# Side-chain changes in a minibinder against a NIPSNAP domain protein

The starting design is a helical minibinder of 82 residues that rests against a mostly helical patch of a NIPSNAP domain-containing protein from Actinomycetes. All structures and binding changes here are computed, not measured.

Target sequence: MNVYLPGEGPGQKKRAGPVQEGGTLSSYMLAQLQLKYGFANLARYEAAMATVRELFESQGITLVAGTVTQVGPLYEAFNLWEIEDQGHLERALRSMMLGDPRALEAMGELDATVEHEQTRFLGSLAFAGSPNTA

Starting design: DELIPLPEAFKEFAEIWYAAADGYDGAAFFDFRLFYRLFMAGLERVAAELGEEGSIENGKAPSSVVEEGKELFRRYLEELAQ

On the binder's first helix, Pro7, Phe10, Lys11, Ala14, Glu15 and Tyr18 cover a nonpolar surface around target Met97, Leu98 and Leu104, while binder Asp22 forms a salt bridge with target Arg94. The second helix lays Phe32, Phe35, Tyr36 and Phe39 across target Leu93, Met97, Leu104 and Met107, and its Arg33 pairs with target Asp111.

Each trial mutates the reference, meaning the best binder design so far.

## Trial 1: K11R+F30Q

K11R+F30Q likely makes a tighter binder than the starting design. Arg11 keeps the lysine's contact with target Leu98. In the binder's loop, Phe30 only grazes target Leu93, whereas Gln30 rests against target Tyr4. The whole binder also shifts, and neither mutation can be credited alone. This variant becomes the reference.

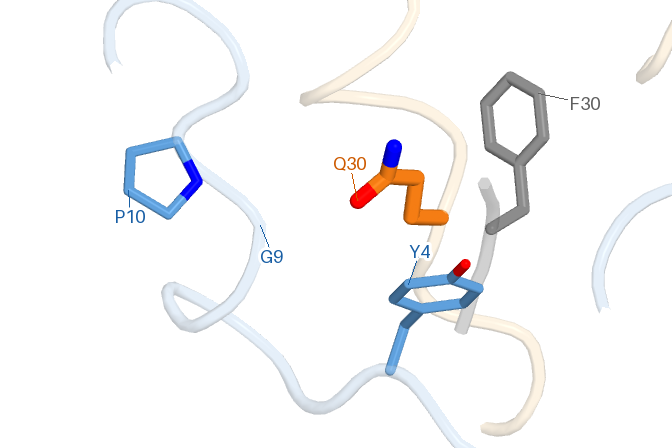
F30Q near target Tyr4, Gly9 and Pro10, with the old side chain gray, the new one orange and target residues blue. Throughout, dashed lines are the polar contacts of just the one model drawn; the text counts only contacts that most of the models share.

## Trial 2: D31S+F35V

D31S+F35V is worth a look because it is predicted to impair binding severely. In the reference, loop residue Asp31 meets target Pro6, and binder Phe35 meets target Met97. The variant cannot be placed reliably on the target. Valine may be too short to replace the ring, though the serine could also contribute.

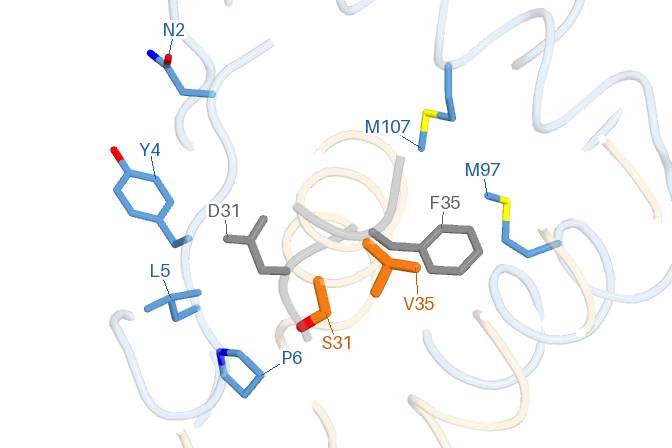
D31S and F35V, with target residues including Pro6, Met97 and Met107.

## Trial 3: Y18E+R33N

When Y18E+R33N is introduced, modelled binding is greatly weakened. Binder Tyr18 ordinarily covers target Arg94, Met97 and Leu98, while binder Arg33 pairs with target Asp111 and hydrogen-bonds to the backbone of target Glu115. No dependable arrangement emerges for the variant. One plausible cost is exchanging an aromatic ring for a charge beside nonpolar side chains.

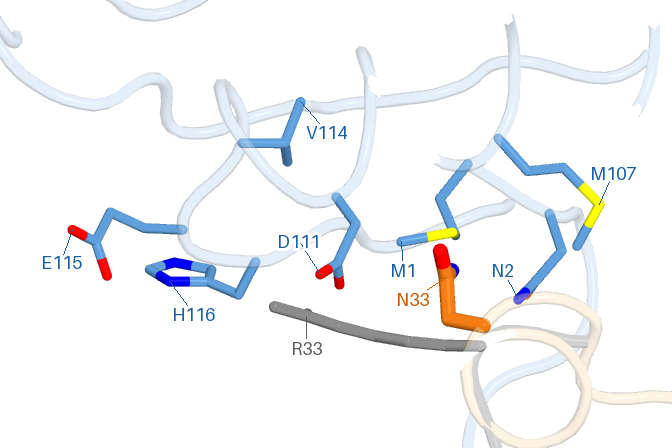
R33N laid onto the reference pose, near target Asp111, Val114 and Glu115.

## Trial 4: F32P

What F32P produces is tighter predicted binding. The phenylalanine lies against target Tyr4, Leu93 and Met97, whereas the proline touches target Met107. Binder Phe10 and Gln30 also lose contacts, so packing does not readily explain the gain. Proline often suits the beginning of a helix and may steady the second helix here. The mutation is carried forward.

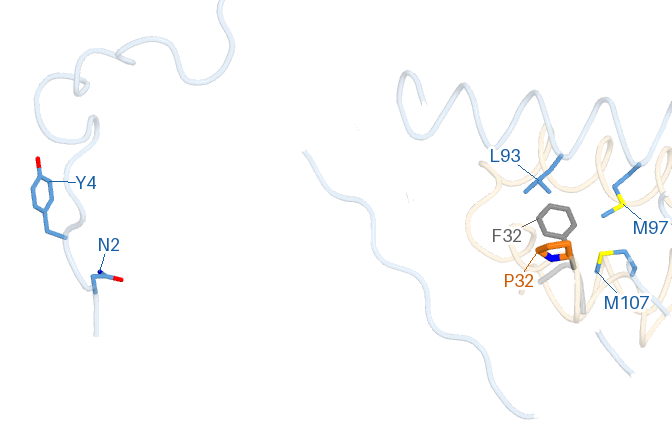
F32P among target Tyr4, Leu93, Met97 and Met107.

## Trial 5: P7W+D22Y

In the presence of P7W+D22Y, computed binding appears sharply diminished. Binder Pro7 fits against target Pro101 and Leu104, and binder Asp22 pairs with target Arg94. The variant's position is uncertain. Tryptophan may be too bulky and tyrosine cannot form the salt bridge, but the two effects are not separated.

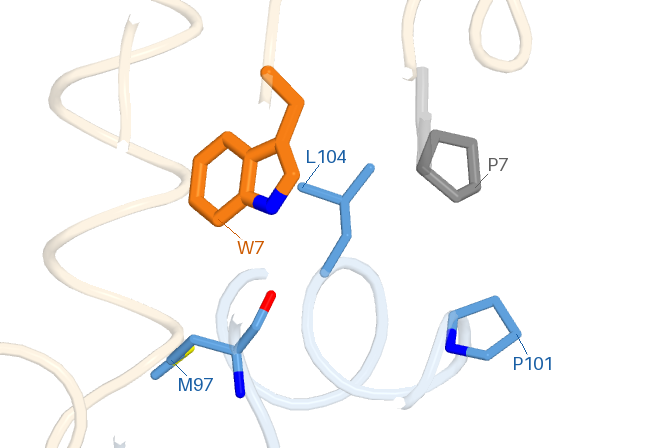
P7W laid onto the reference pose, beside target Met97, Pro101 and Leu104.

## Trial 6: L6W+R11F

L6W+R11F likely makes the binder neither tighter nor looser. Trp6 settles on target Leu104, which the leucine only brushes. Binder Phe11 spreads along target Met97 through Pro101 but gives up the arginine's hydrogen bond to the target Leu98 backbone. The added packing may merely offset that loss, and the reference is retained.

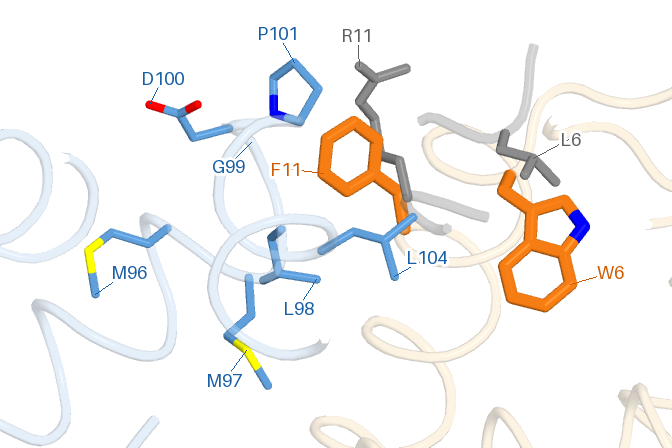
L6W and R11F beside target Met96 through Pro101 and Leu104.

## Trial 7: F10M+F35V

F10M+F35V merits attention because it is expected to weaken binding greatly. In the reference, Phe10 sits among target Met97, Ala103 and Leu104, while binder Phe35 now only skims target Met97. Without the two rings, no convincing complex is predicted, suggesting that nonpolar character alone is not enough and shape matters too.

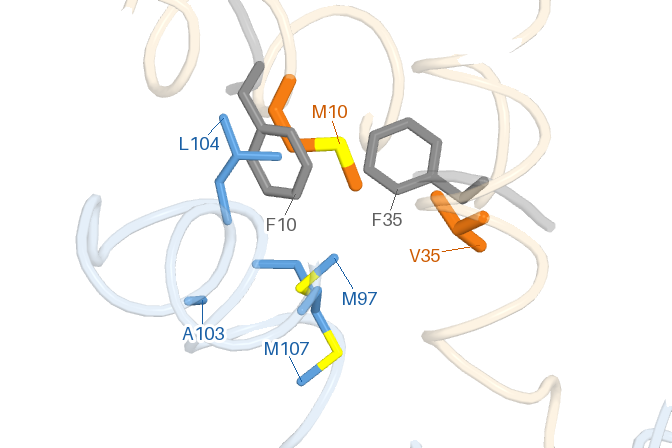
F10M and F35V with target Met97, Ala103, Leu104 and Met107.

## Trial 8: Q30R+R33K

When Q30R+R33K is introduced, predicted binding is essentially unchanged. Binder position 30 touches the target only lightly with either side chain. Lys33 lies against target Met1, lacking the arginine's salt bridge to target Asp111 and backbone hydrogen bond to target Val114. Those particular links therefore seem replaceable. Neither mutation is kept.

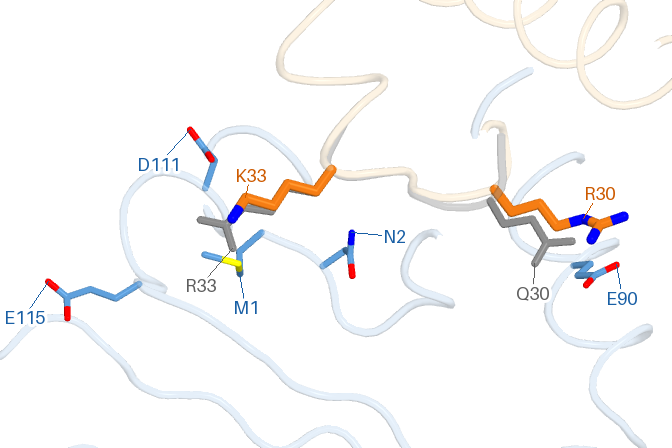
Q30R and R33K near target Met1, Glu90 and Asp111, with the old binder laid onto the new pose.

## Trial 9: G23R+D25G

G23R+D25G produces tighter modelled binding. Neither position, at the end of the binder's first helix and in the following loop, holds a lasting target contact before or after. Contacts do not explain the gain, which might instead reflect the shape or charge of the turn. Both mutations enter the reference.

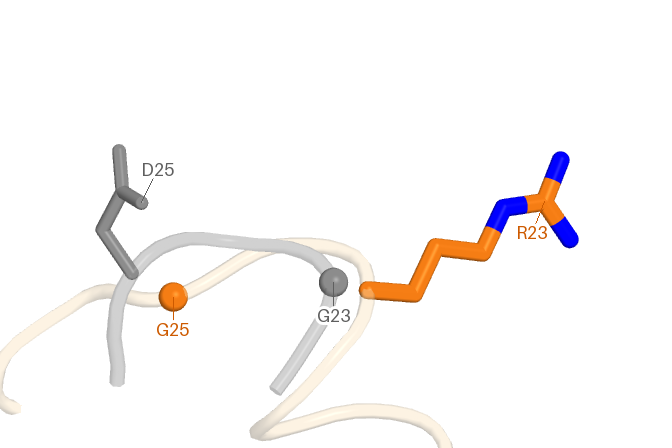
G23R and D25G, with no target residue close enough to be drawn.

## Trial 10: D31F+Y36R

With D31F+Y36R present, predicted binding appears much diminished. Phe31 gives the binder's loop a contact with target Leu5. Binder Arg36 still reaches target Leu104, Met107 and Gly108 but loses the tyrosine's contact with target Asp111. Although neighboring binder residues gain contacts, a charged group is probably a poor substitute for a ring on this largely nonpolar patch.

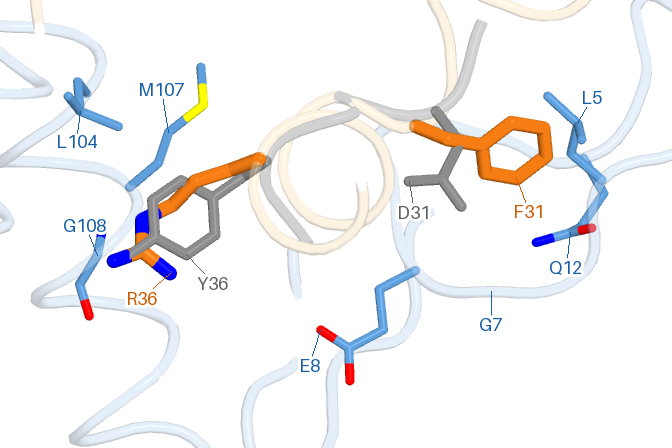
D31F and Y36R with target Leu5, Leu104, Met107 and Gly108.

## Trial 11: F10V+Y36T

F10V+Y36T likely makes a far looser binder than the reference. Of the broad surface the two rings cover, Val10 retains only target Leu104 and Thr36 only target Met107. The binder shifts, and its Tyr18 leaves target Met97. These short, branched side chains probably cannot fill the center of the interface.

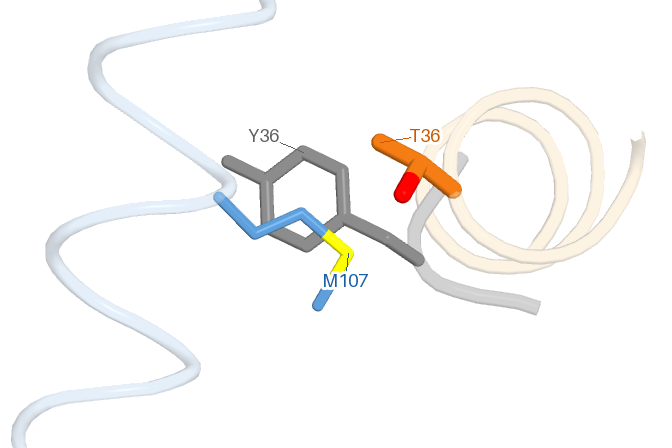
Y36T beside target Met107, with the old binder laid onto the new pose.

## Trial 12: P7T+Y76W

P7T+Y76W is worth a look because it is predicted to improve binding. Thr7 keeps the proline's contact with target Pro101 but not with target Leu104. Position 76, on the binder's third helix, has no consistent target contact either way. The contacts offer no clear cause, and both mutations are carried forward.

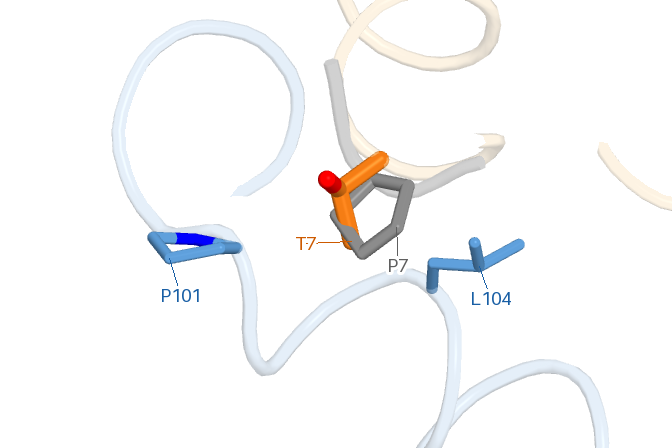
P7T beside target Pro101 and Leu104.

## Trial 13: Y18E+F39W

When Y18E+F39W is introduced, computed binding is greatly weakened. The mutations replace the binder's Tyr18, which covers target Arg94, Met97 and Leu98, and enlarge its Phe39, which meets target Leu104. As in the earlier Y18E variant, no reliable placement results. This points toward a need for the tyrosine, although neither trial isolates it.

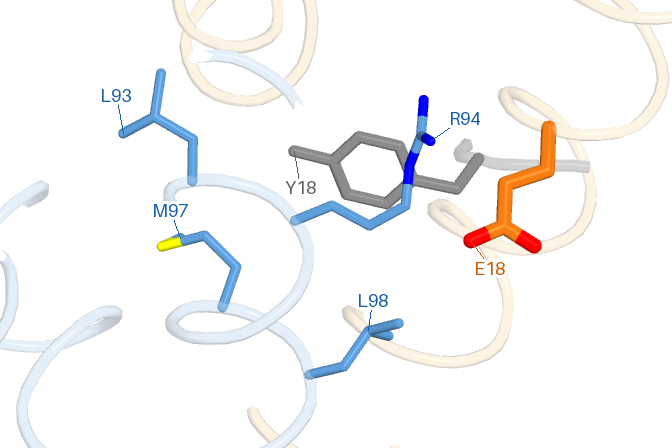
Y18E with target Leu93, Arg94, Met97 and Leu98.

## Trial 14: F35D+R37I

What F35D+R37I produces is far weaker predicted binding. On the reference's second helix, Phe35 contacts target Met97 and Arg37 forms a salt bridge with target Asp111. The variant has no well-defined bound position. Both mutations plausibly mismatch their partners, offering a charge to methionine and a hydrocarbon to aspartate.

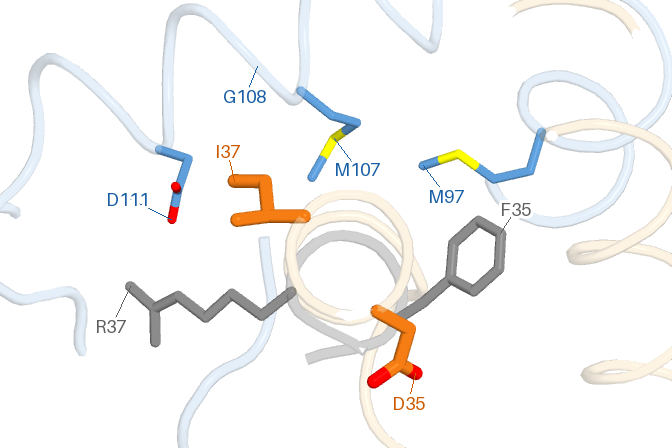
F35D and R37I laid onto the reference pose, near target Met97, Met107 and Asp111.

## Trial 15: A14L+F39Y

In the presence of A14L+F39Y, modelled binding appears strongly diminished. Leu14 touches target Met97 and Leu98 as alanine does, but binder Tyr39 scarcely reaches the phenylalanine's partner, target Leu104. Binder Glu15, Tyr18 and Tyr36 also lose contacts, as though the added bulk holds the surfaces apart.

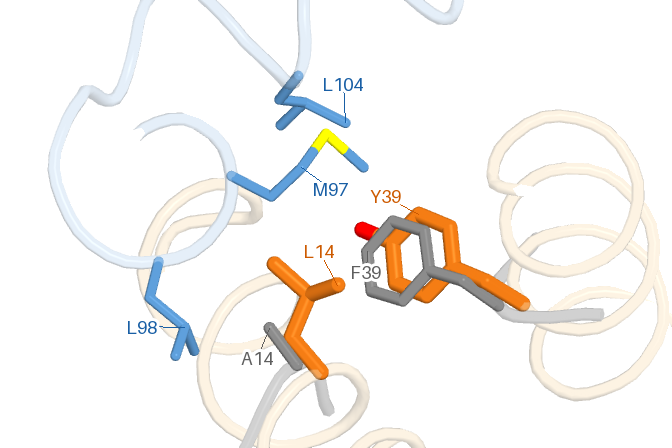
A14L and F39Y with target Met97, Leu98 and Leu104.

## Trial 16: A14L+D31H

A14L+D31H likely makes the binder much looser. His31 loses the aspartate's faint contact with target Asn2 and Val3. Binder Leu14 again meets target Met97 and Leu98, while binder Arg11, Glu15 and Tyr18 lose contacts with that same pair. The recurring pattern suggests that leucine crowds a space suited to alanine.

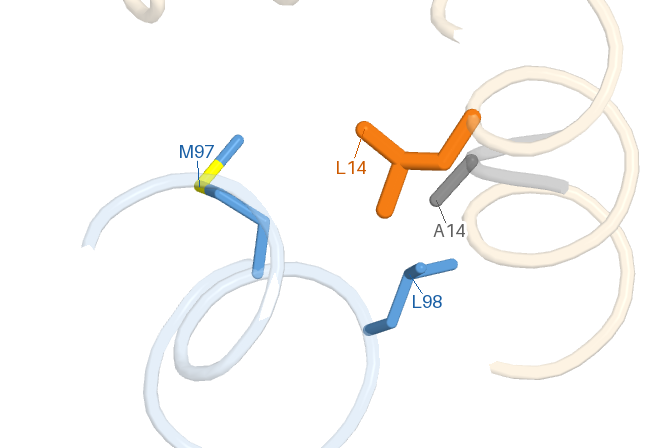
A14L against target Met97 and Leu98.

## Trial 17: F10N+A27L

F10N+A27L merits attention because it is expected to impair binding severely. Asn10 keeps target Leu104 but loses the ring's contacts with target Met97 and Ala103. In the binder's loop, Ala27 grazes target Leu5, and Leu27 makes no persistent contact. A small polar residue in the nonpolar center seems the likelier cause.

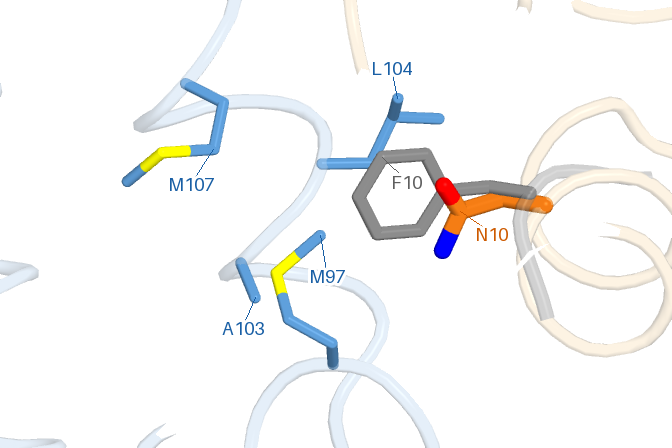
F10N among target Met97, Ala103, Leu104 and Met107.

## The design with P7T+K11R+G23R+D25G+F30Q+F32P+Y76W

The best design of the series is the reference established in trial 12. It is predicted to bind far better than the start, and its interface is modelled with confidence.

Final design: DELIPLTEAFREFAEIWYAAADRYGGAAFQDPRLFYRLFMAGLERVAAELGEEGSIENGKAPSSVVEEGKELFRRWLEELAQ

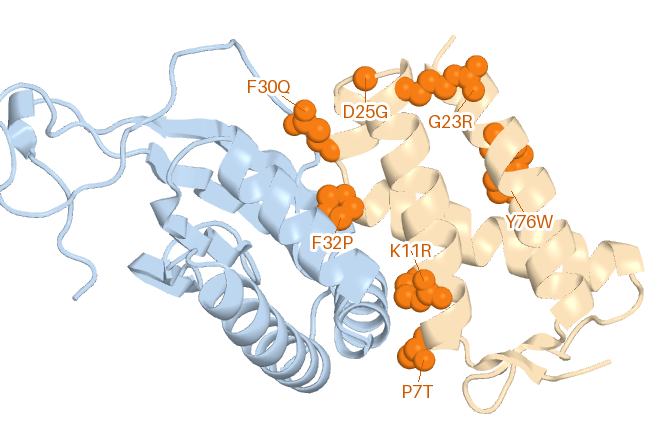
The final complex, with the target pale blue, the binder pale orange and side chains that differ from the start as orange spheres.

## What the target wants from a binder

The predictions favor aromatic side chains over the nonpolar surface formed by target Met97, Leu98, Leu104 and Met107. Binder Phe10, Tyr18, Phe35, Tyr36 and Phe39 supply them, with a small Ala14 apparently allowing close approach. These preferences are inferred from paired mutations.

Around that center, the favored design has complementary charges: binder Asp22, Arg33 and Arg37 pair with target Arg94, Glu117 and Asp111, respectively. Proline at binder position 32 is the only individually isolated gain, while positions 6, 11, 30 and 33 tolerate some variation.

The predictions argue against shrinking the central rings, replacing them with polar or charged groups, or adding bulk at binder position 14. With less certainty, they also disfavor larger rings at positions 7 and 39 and removing the charges at positions 22 and 37.